# Contact chemistry between a helical minibinder and an armadillo repeat protein

The target was Armadillo repeat-containing protein 8 from the rotifer *Rotaria magnacalcarata*, in a sequence that may represent one domain of it. Armadillo repeat proteins are built from stacked helices. The binder was a minibinder of 85 residues.

Target sequence: MNYCISMLDHRETIIAKRTLLSTLCHCAYNIDMIVYMKNNLLLKRLLLKMSEPDDSEISFNSYRILAIIMNEEDIKTSANGCKIVSLFYIYFISMIDDSIQIMALDSLLHSLKSLVQHEQIKIELINKETIPLLIRCVIEANFQKTKIQQYALATSLTLSFNDEALKVLEKDVNFMNHLKVLENSTEENIQRAANHLL

Starting design: PTLKEMLEELERKGPEASEDEHFEAIVESGKMLEAGKVSLEEVEKFIKKVVKVFKENTDNKEDLKDLKTQADIYIKGLKIRFGNN

Predicted starting complex, target first:
Amino acid sequence: MNYCISMLDHRETIIAKRTLLSTLCHCAYNIDMIVYMKNNLLLKRLLLKMSEPDDSEISFNSYRILAIIMNEEDIKTSANGCKIVSLFYIYFISMIDDSIQIMALDSLLHSLKSLVQHEQIKIELINKETIPLLIRCVIEANFQKTKIQQYALATSLTLSFNDEALKVLEKDVNFMNHLKVLENSTEENIQRAANHLL
Amino acid sequence: PTLKEMLEELERKGPEASEDEHFEAIVESGKMLEAGKVSLEEVEKFIKKVVKVFKENTDNKEDLKDLKTQADIYIKGLKIRFGNN
Repeated sequence: MNYCISMLDHRETIIAKRTLLSTLCHCAYNIDMIVYMKNNLLLKRLLLKMSEPDDSEISFNSYRILAIIMNEEDIKTSANGCKIVSLFYIYFISMIDDSIQIMALDSLLHSLKSLVQHEQIKIELINKETIPLLIRCVIEANFQKTKIQQYALATSLTLSFNDEALKVLEKDVNFMNHLKVLENSTEENIQRAANHLL
Repeated sequence: PTLKEMLEELERKGPEASEDEHFEAIVESGKMLEAGKVSLEEVEKFIKKVVKVFKENTDNKEDLKDLKTQADIYIKGLKIRFGNN
């Protein structure tokens, strides 16, 4: 871990940075690695710097990690929460209807699931009308029993603790009817999330 | 391209393939795994072969250590995300 972070500061080429960021993104699926990254101030600074470059892969992967490791203070500072949500929305709309880019949607939603725990992020997601996209990931046939569905459902559950978001979710008849089907899912994480939402 | 085609390209170039071209192949194999096109086992074997090809074609021990270290860490990252943990 320290090697990847140290080398990220010293690497000048795009492909070297892509390689190191990809490694960090894969490590962000482990809680012990996430805790280590959250405690590394240099990493947060480097990721914020790299989220603005002209390379879309570097920018996207930097935001994926930031979404997982930023705390409440980080999100409030310098409109970071609004900026991350705006970029995630742009990526979400581009991925959900594209037969090739949809393959990265589970990666986006893995990060969004973590980011949505912050109340300011819930407000931003409502304002960007992101909830209809989450509903599509839960109910559409091509997402059933996928990580995309699982993460979208978990994100929706966390969102539902905000009263405004809950109203949007409850008004969608198709979403509510589909939750009744998912309540009987053989996939334990999906079944539990659907049951809590109902 | 396939994992086999990427490896053959690096082998064809031999000493003319840069360290960055080897990183490029490694990252591309990870993207293929993310897309479900290849297995974790196939990608791990591929990455180890990429390092072996670079070892056979470079005299720069510092560059070899760098590629090997980053490849080993990249494989560990893939196992964290895509392993049976």

In the starting design, helices 2 and 4 of the binder lay across a largely helical target surface. From helix 2, Asp20 hydrogen-bonded to target Thr13, Phe23 and Val27 rested against target Thr19, and Lys31 formed a salt bridge with target Glu57. From helix 4, Asp66 engaged target Tyr3 and Arg11, Ile73 touched target Tyr3 and Cys4, and Tyr74 and Arg81 reached the region around target His26. All structures here are computer models, and every change in binding is a model's estimate for that variant, not a laboratory measurement. Each variant was compared with the best design so far, called the template.

## Helix 2 and the C-terminal part of helix 4

In the Glu24→Val variant, recognition of the target was predicted to be about equal to that of the template, which was retained. Glu24, on helix 2, lay against target Ile15, and Val24 kept that contact. The acidic group had no charged partner on the target, which may be why a neutral side chain served about as well.

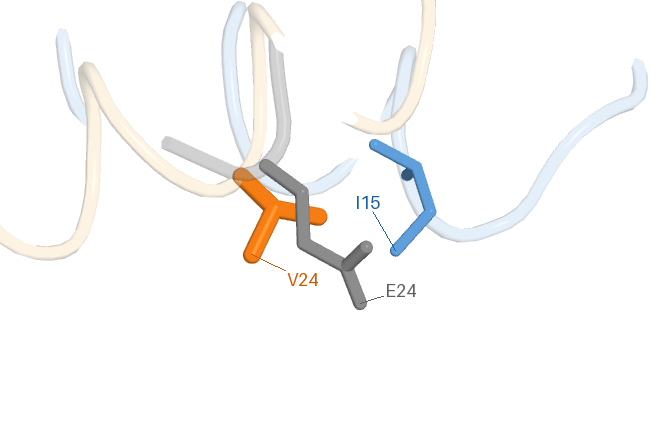
Close-up of Glu24→Val beside target Ile15, with the old side chain in gray, the new one in orange and the target residue in blue. These views use one predicted model apiece and draw its polar contacts as dashes; some don't hold up in repeat predictions, and the text doesn't count them.

The Gly77→His variant's affinity for the target was estimated to be far lower than that of the template, so glycine was kept. Gly77, on helix 4, sat at the edge of contact with target His26 and Cys27. The model gave no reliable placement for the histidine variant, so no new contacts can be read from it. The much larger side chain may simply not have fitted where glycine had been.

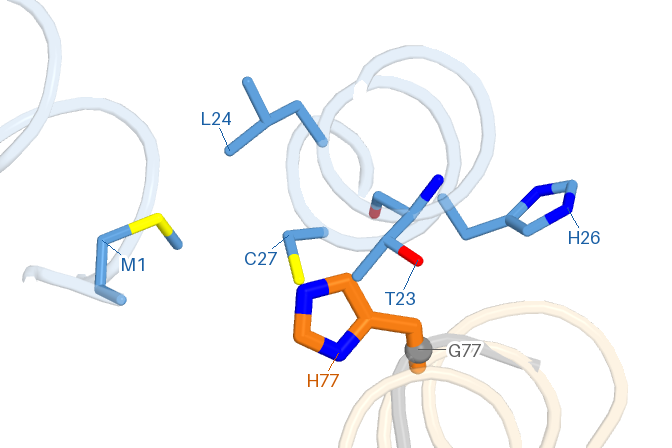
Close-up of Gly77→His, with the variant laid onto the earlier design's pose, near target Met1, Thr23, Leu24, His26 and Cys27.

The Arg81→Leu form of the binder was predicted to grip the target far less tightly, and the template again stood. Arg81, on helix 4, hydrogen-bonded to target His26, Tyr29 and Ser107, although target Arg64, of like charge, lay close by. The leucine variant could not be placed reliably either. Leucine's side chain cannot form hydrogen bonds, and their loss probably contributed.

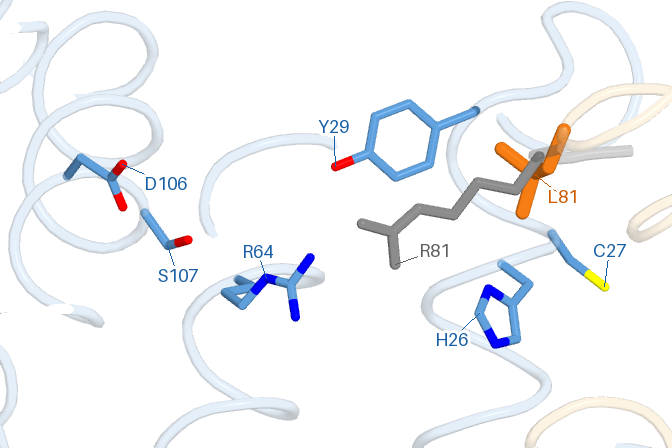
Close-up of Arg81→Leu near target His26, Cys27, Tyr29, Arg64, Asp106 and Ser107.

For Asp20→Leu, the interface with the target was likely far worse than the template's by the model's estimate, and Asp20 was kept. On helix 2, Asp20 had hydrogen-bonded to target Thr13 and touched target Ile15. Leu20 still met Thr13, but only through nonpolar contact, and Ile15 was no longer reached. The missing polar interaction is a plausible cause.

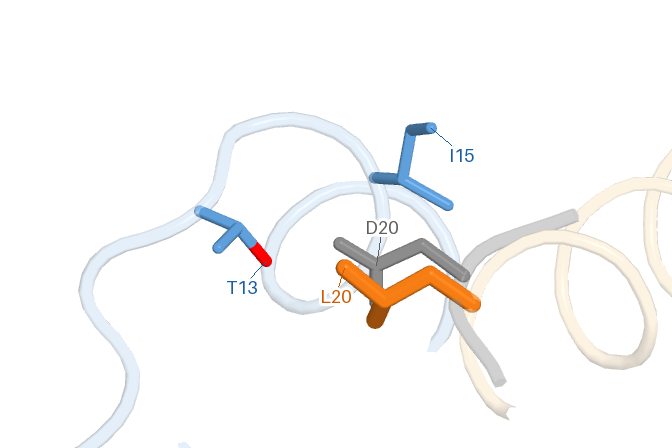
Close-up of Asp20→Leu near target Thr13 and Ile15.

## Around Arg11 of the target

In the Glu19→Val variant, recognition of the target was predicted to be improved over the template, and this variant became the new template. Residue 19, on helix 2, made only marginal contact with target Arg11 before and after, so its own contacts do not explain the gain. Changes appeared on helix 4 instead: Asp63 formed a salt bridge with Arg11, Lys65 met target Tyr3 and Asp66 met target Met7, while Ile73 lost Tyr3. These shifts may have contributed.

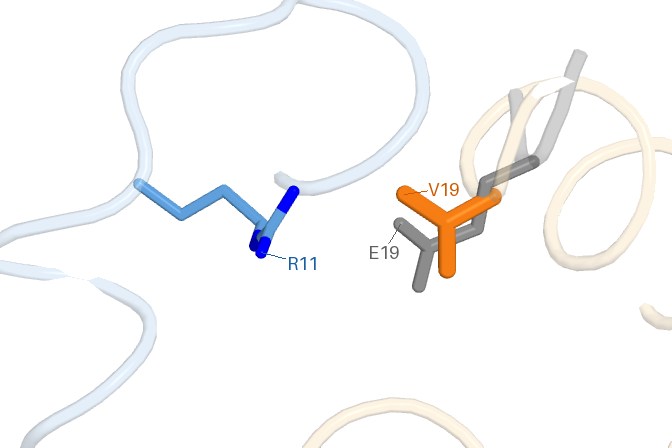
Close-up of Glu19→Val near target Arg11.

The Glu62→Lys variant's affinity for the target was estimated to be close to that of the template, which was not replaced. Glu62, on helix 4, only grazed target His10, and Lys62 only grazed target Tyr3. Even a reversal of charge made little predicted difference, probably because the residue sat at the margin of the interface.

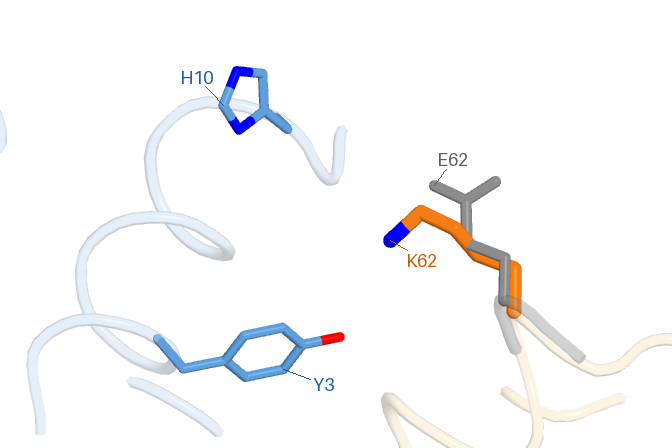
Close-up of Glu62→Lys near target Tyr3 and His10.

The Phe23→Asp form of the binder was predicted to grip the target far less tightly, and phenylalanine was retained. In the template, Phe23, on helix 2, lay against target Arg11, Ala16 and Thr19; Asp23 touched only target Ile15. Asp20 lost Thr13 and Asp63 lost its salt bridge with Arg11. New contacts from Asp66 and Gln70 to Arg11, and from Ile73 to Tyr3, did not compensate. A small charged side chain is a poor substitute for a large aromatic one in such a contact, which probably accounts for much of the loss.

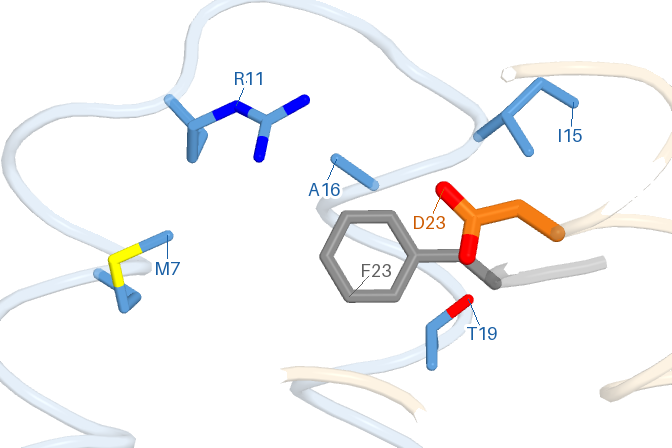
Close-up of Phe23→Asp near target Met7, Arg11, Ile15, Ala16 and Thr19.

## The central face of helix 4

For Gln70→Val, the interface with the target was likely better than the template's by the model's estimate, and the valine was carried forward. Gln70 had touched target Met7, Thr19 and Leu20 and hydrogen-bonded to target Thr23. Val70 kept only the contact with Met7, so the contacts alone do not explain the gain. One possible reason is that a nonpolar side chain suits Met7 without the cost of burying a polar amide.

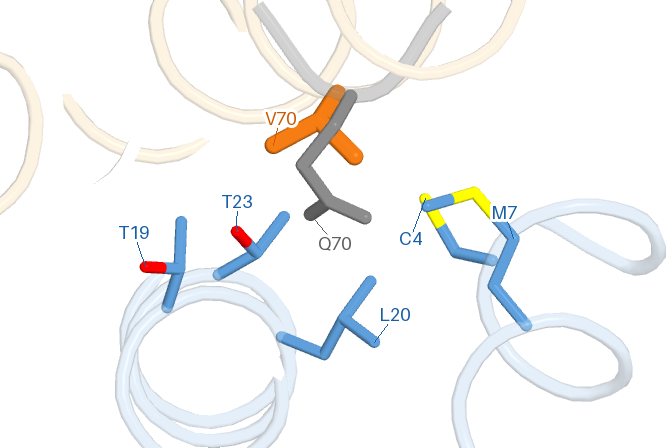
Close-up of Gln70→Val near target Cys4, Met7, Thr19, Leu20 and Thr23.

In the Asp66→His variant, recognition of the target was predicted to be far poorer than in the template, and aspartate was kept. Asp66 had hydrogen-bonded to target Tyr3, formed a salt bridge with target Arg11 and touched target Met7. His66 kept Met7 and hydrogen-bonded to target Glu12 instead. Several neighbors also shifted, and the salt bridge from Asp63 to Arg11 disappeared. Histidine lacks the negative charge needed to pair with arginine, which likely mattered here.

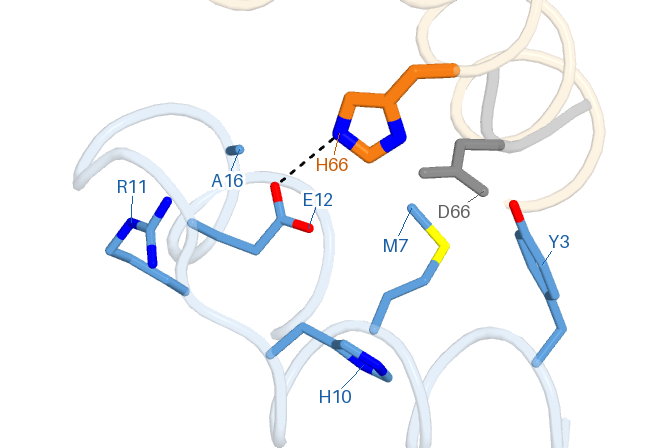
Close-up of Asp66→His near target Tyr3, Met7, His10, Arg11, Glu12 and Ala16.

The Thr69→Ala variant's affinity for the target was estimated to be close to that of the template, which remained in place. Both Thr69 and Ala69 lay against target Tyr3. The threonine hydroxyl had made no hydrogen bond to the target, so its removal probably cost little.

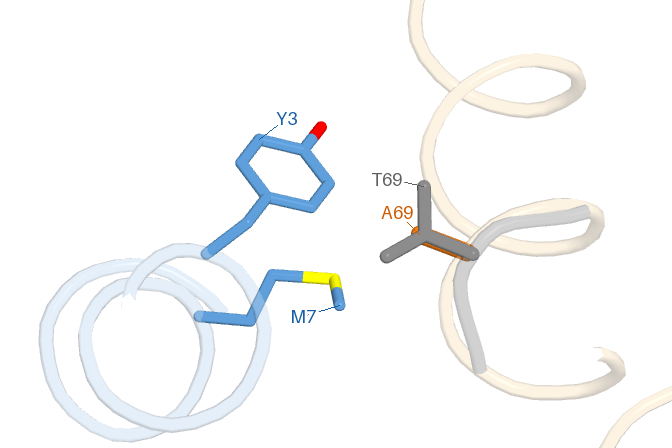
Close-up of Thr69→Ala near target Tyr3 and Met7.

The Ile73→Leu form of the binder was predicted to grip the target more tightly, and it became the new template. Ile73 had touched target Cys4 and Thr23; Leu73 kept both and added target Met1 and Cys27. The two side chains are equally nonpolar but differ in shape, and the wider nonpolar contact made by leucine may underlie the gain.

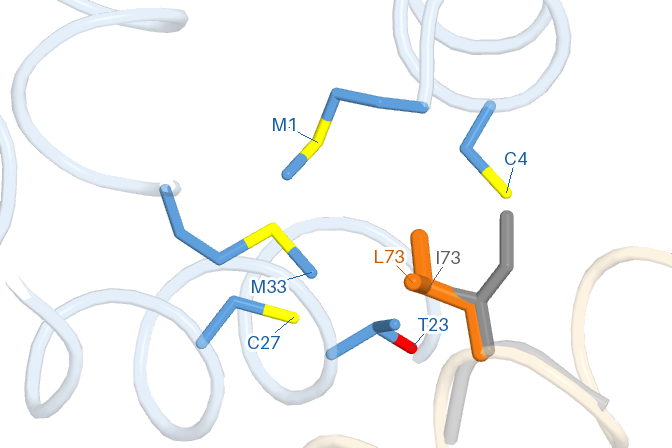
Close-up of Ile73→Leu near target Met1, Cys4, Thr23, Cys27 and Met33.

## From the His26 region back to helix 2

For Arg81→Leu, now made in the improved template, the interface with the target was likely far worse by the model's estimate, and arginine stayed. Here Arg81 also formed a salt bridge with target Asp106, beside its hydrogen bonds to His26, Tyr29 and Ser107. Leu81 touched only Tyr29, and neighboring Tyr74 lost its hydrogen bonds to target Ser22 and His26. Leucine can supply neither the charge nor the hydrogen bonds, a likely reason for the loss.

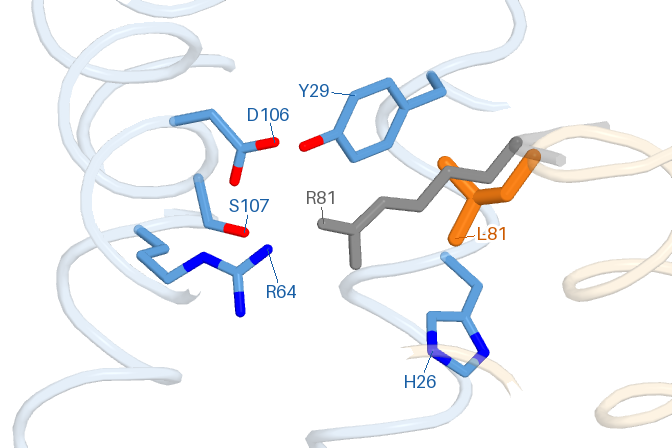
Close-up of Arg81→Leu in the later template, near target His26, Tyr29, Arg64, Asp106 and Ser107.

In the Lys65→Val variant, recognition of the target was predicted to be about equal to that of the template, which was kept. Lys65, on helix 4, lay against target Tyr3, and so did Val65. The lysine's charge had no partner on the target, which may be why it could be dispensed with.

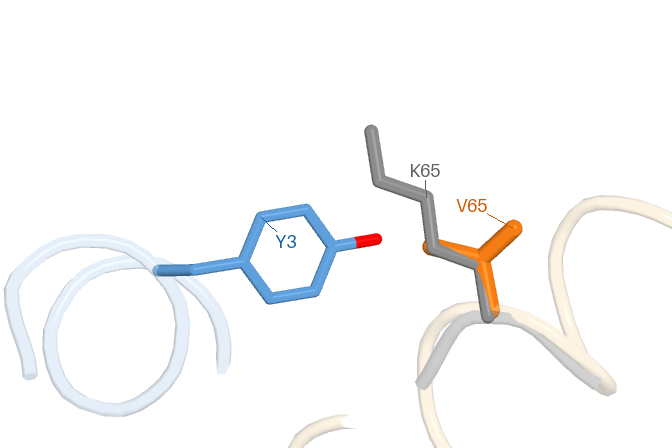
Close-up of Lys65→Val near target Tyr3.

The Asp20→Phe variant's affinity for the target was estimated to be lower than that of the template, so aspartate was retained. Phe20 met target Arg11, Thr13 and Ala16, but the hydrogen bond to Thr13 and the contact with Ile15 were gone, and Phe23 lost Ala16. The added aromatic surface apparently did not make up for the lost polar interaction.

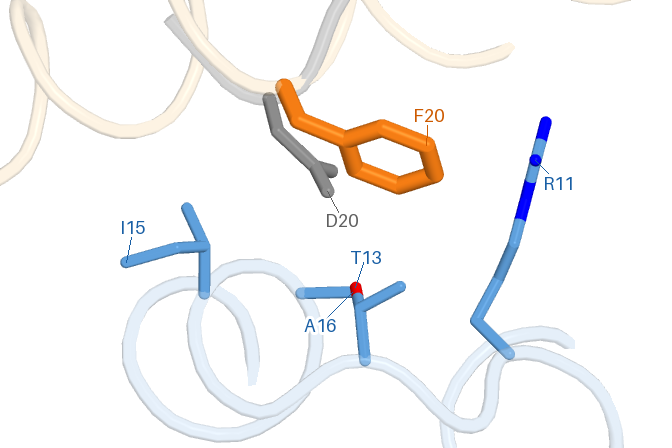
Close-up of Asp20→Phe near target Arg11, Thr13, Ile15 and Ala16.

The Leu73→Pro form of the binder was predicted to grip the target far less tightly, and leucine was kept. Pro73 still touched target Cys4 and Thr23 but lost Met1 and Cys27. Along helix 4, Asp66 lost its contact with Tyr3, Tyr74 its hydrogen bond to His26 and Lys76 its contact with target Met33; a new contact between Val70 and target Leu20 was the only gain. Proline tends to disrupt helices, which could explain losses beyond the substituted position.

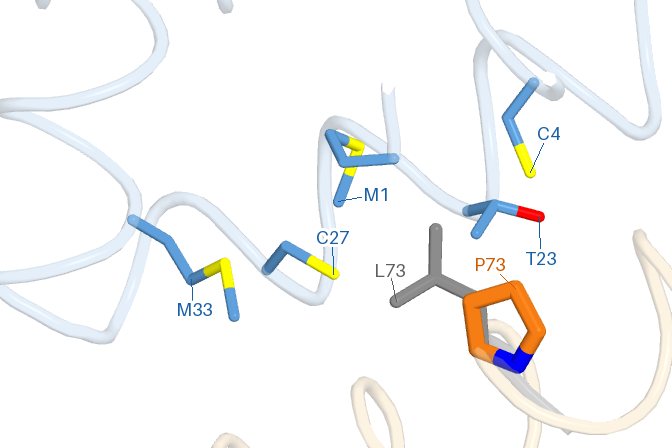
Close-up of Leu73→Pro near target Met1, Cys4, Thr23, Cys27 and Met33.

## The final interface and what the target favors

The best design overall was the one carrying Glu19→Val, Gln70→Val and Ile73→Leu, and its predicted binding was far better than that of the starting design.

Final design: PTLKEMLEELERKGPEASVDEHFEAIVESGKMLEAGKVSLEEVEKFIKKVVKVFKENTDNKEDLKDLKTVADLYIKGLKIRFGNN

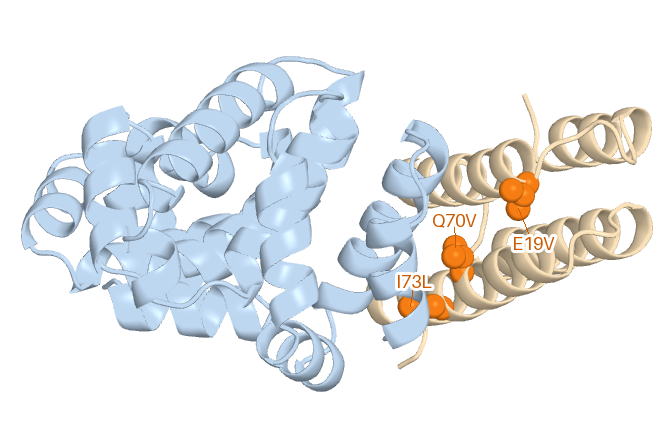
The whole final complex, with the target in pale blue, the binder in pale orange and the side chains that differ from the start as orange spheres.

The predictions favored a nonpolar strip flanked by well-matched polar groups. On helix 4, position 73 carried the center of the strip: leucine was preferred to isoleucine, and proline was strongly disfavored. Valine was preferred to glutamine at position 70, beside Met7, and to glutamate at position 19, although the contacts explained neither gain fully. On helix 2, position 23 favored a large aromatic side chain over aspartate, the only alternative examined.

The polar positions were more exacting. Position 20 favored aspartate, which could hydrogen-bond to Thr13; both leucine and phenylalanine were predicted to be worse. Position 66 favored an acidic residue facing Tyr3 and Arg11, with histidine a poor replacement. Position 81 favored arginine among His26, Tyr29, Asp106 and Ser107, and leucine fared badly there in both templates. Position 77 favored glycine over histidine, perhaps for lack of room.

Positions 24, 62, 65 and 69 each tolerated the single substitution examined, so they appear to offer freedom for other design needs. For this target, the predictions advise against giving up the polar partners of Thr13, Arg11 and the His26 region for nonpolar surface, placing a charge where Phe23 sits, or interrupting helix 4.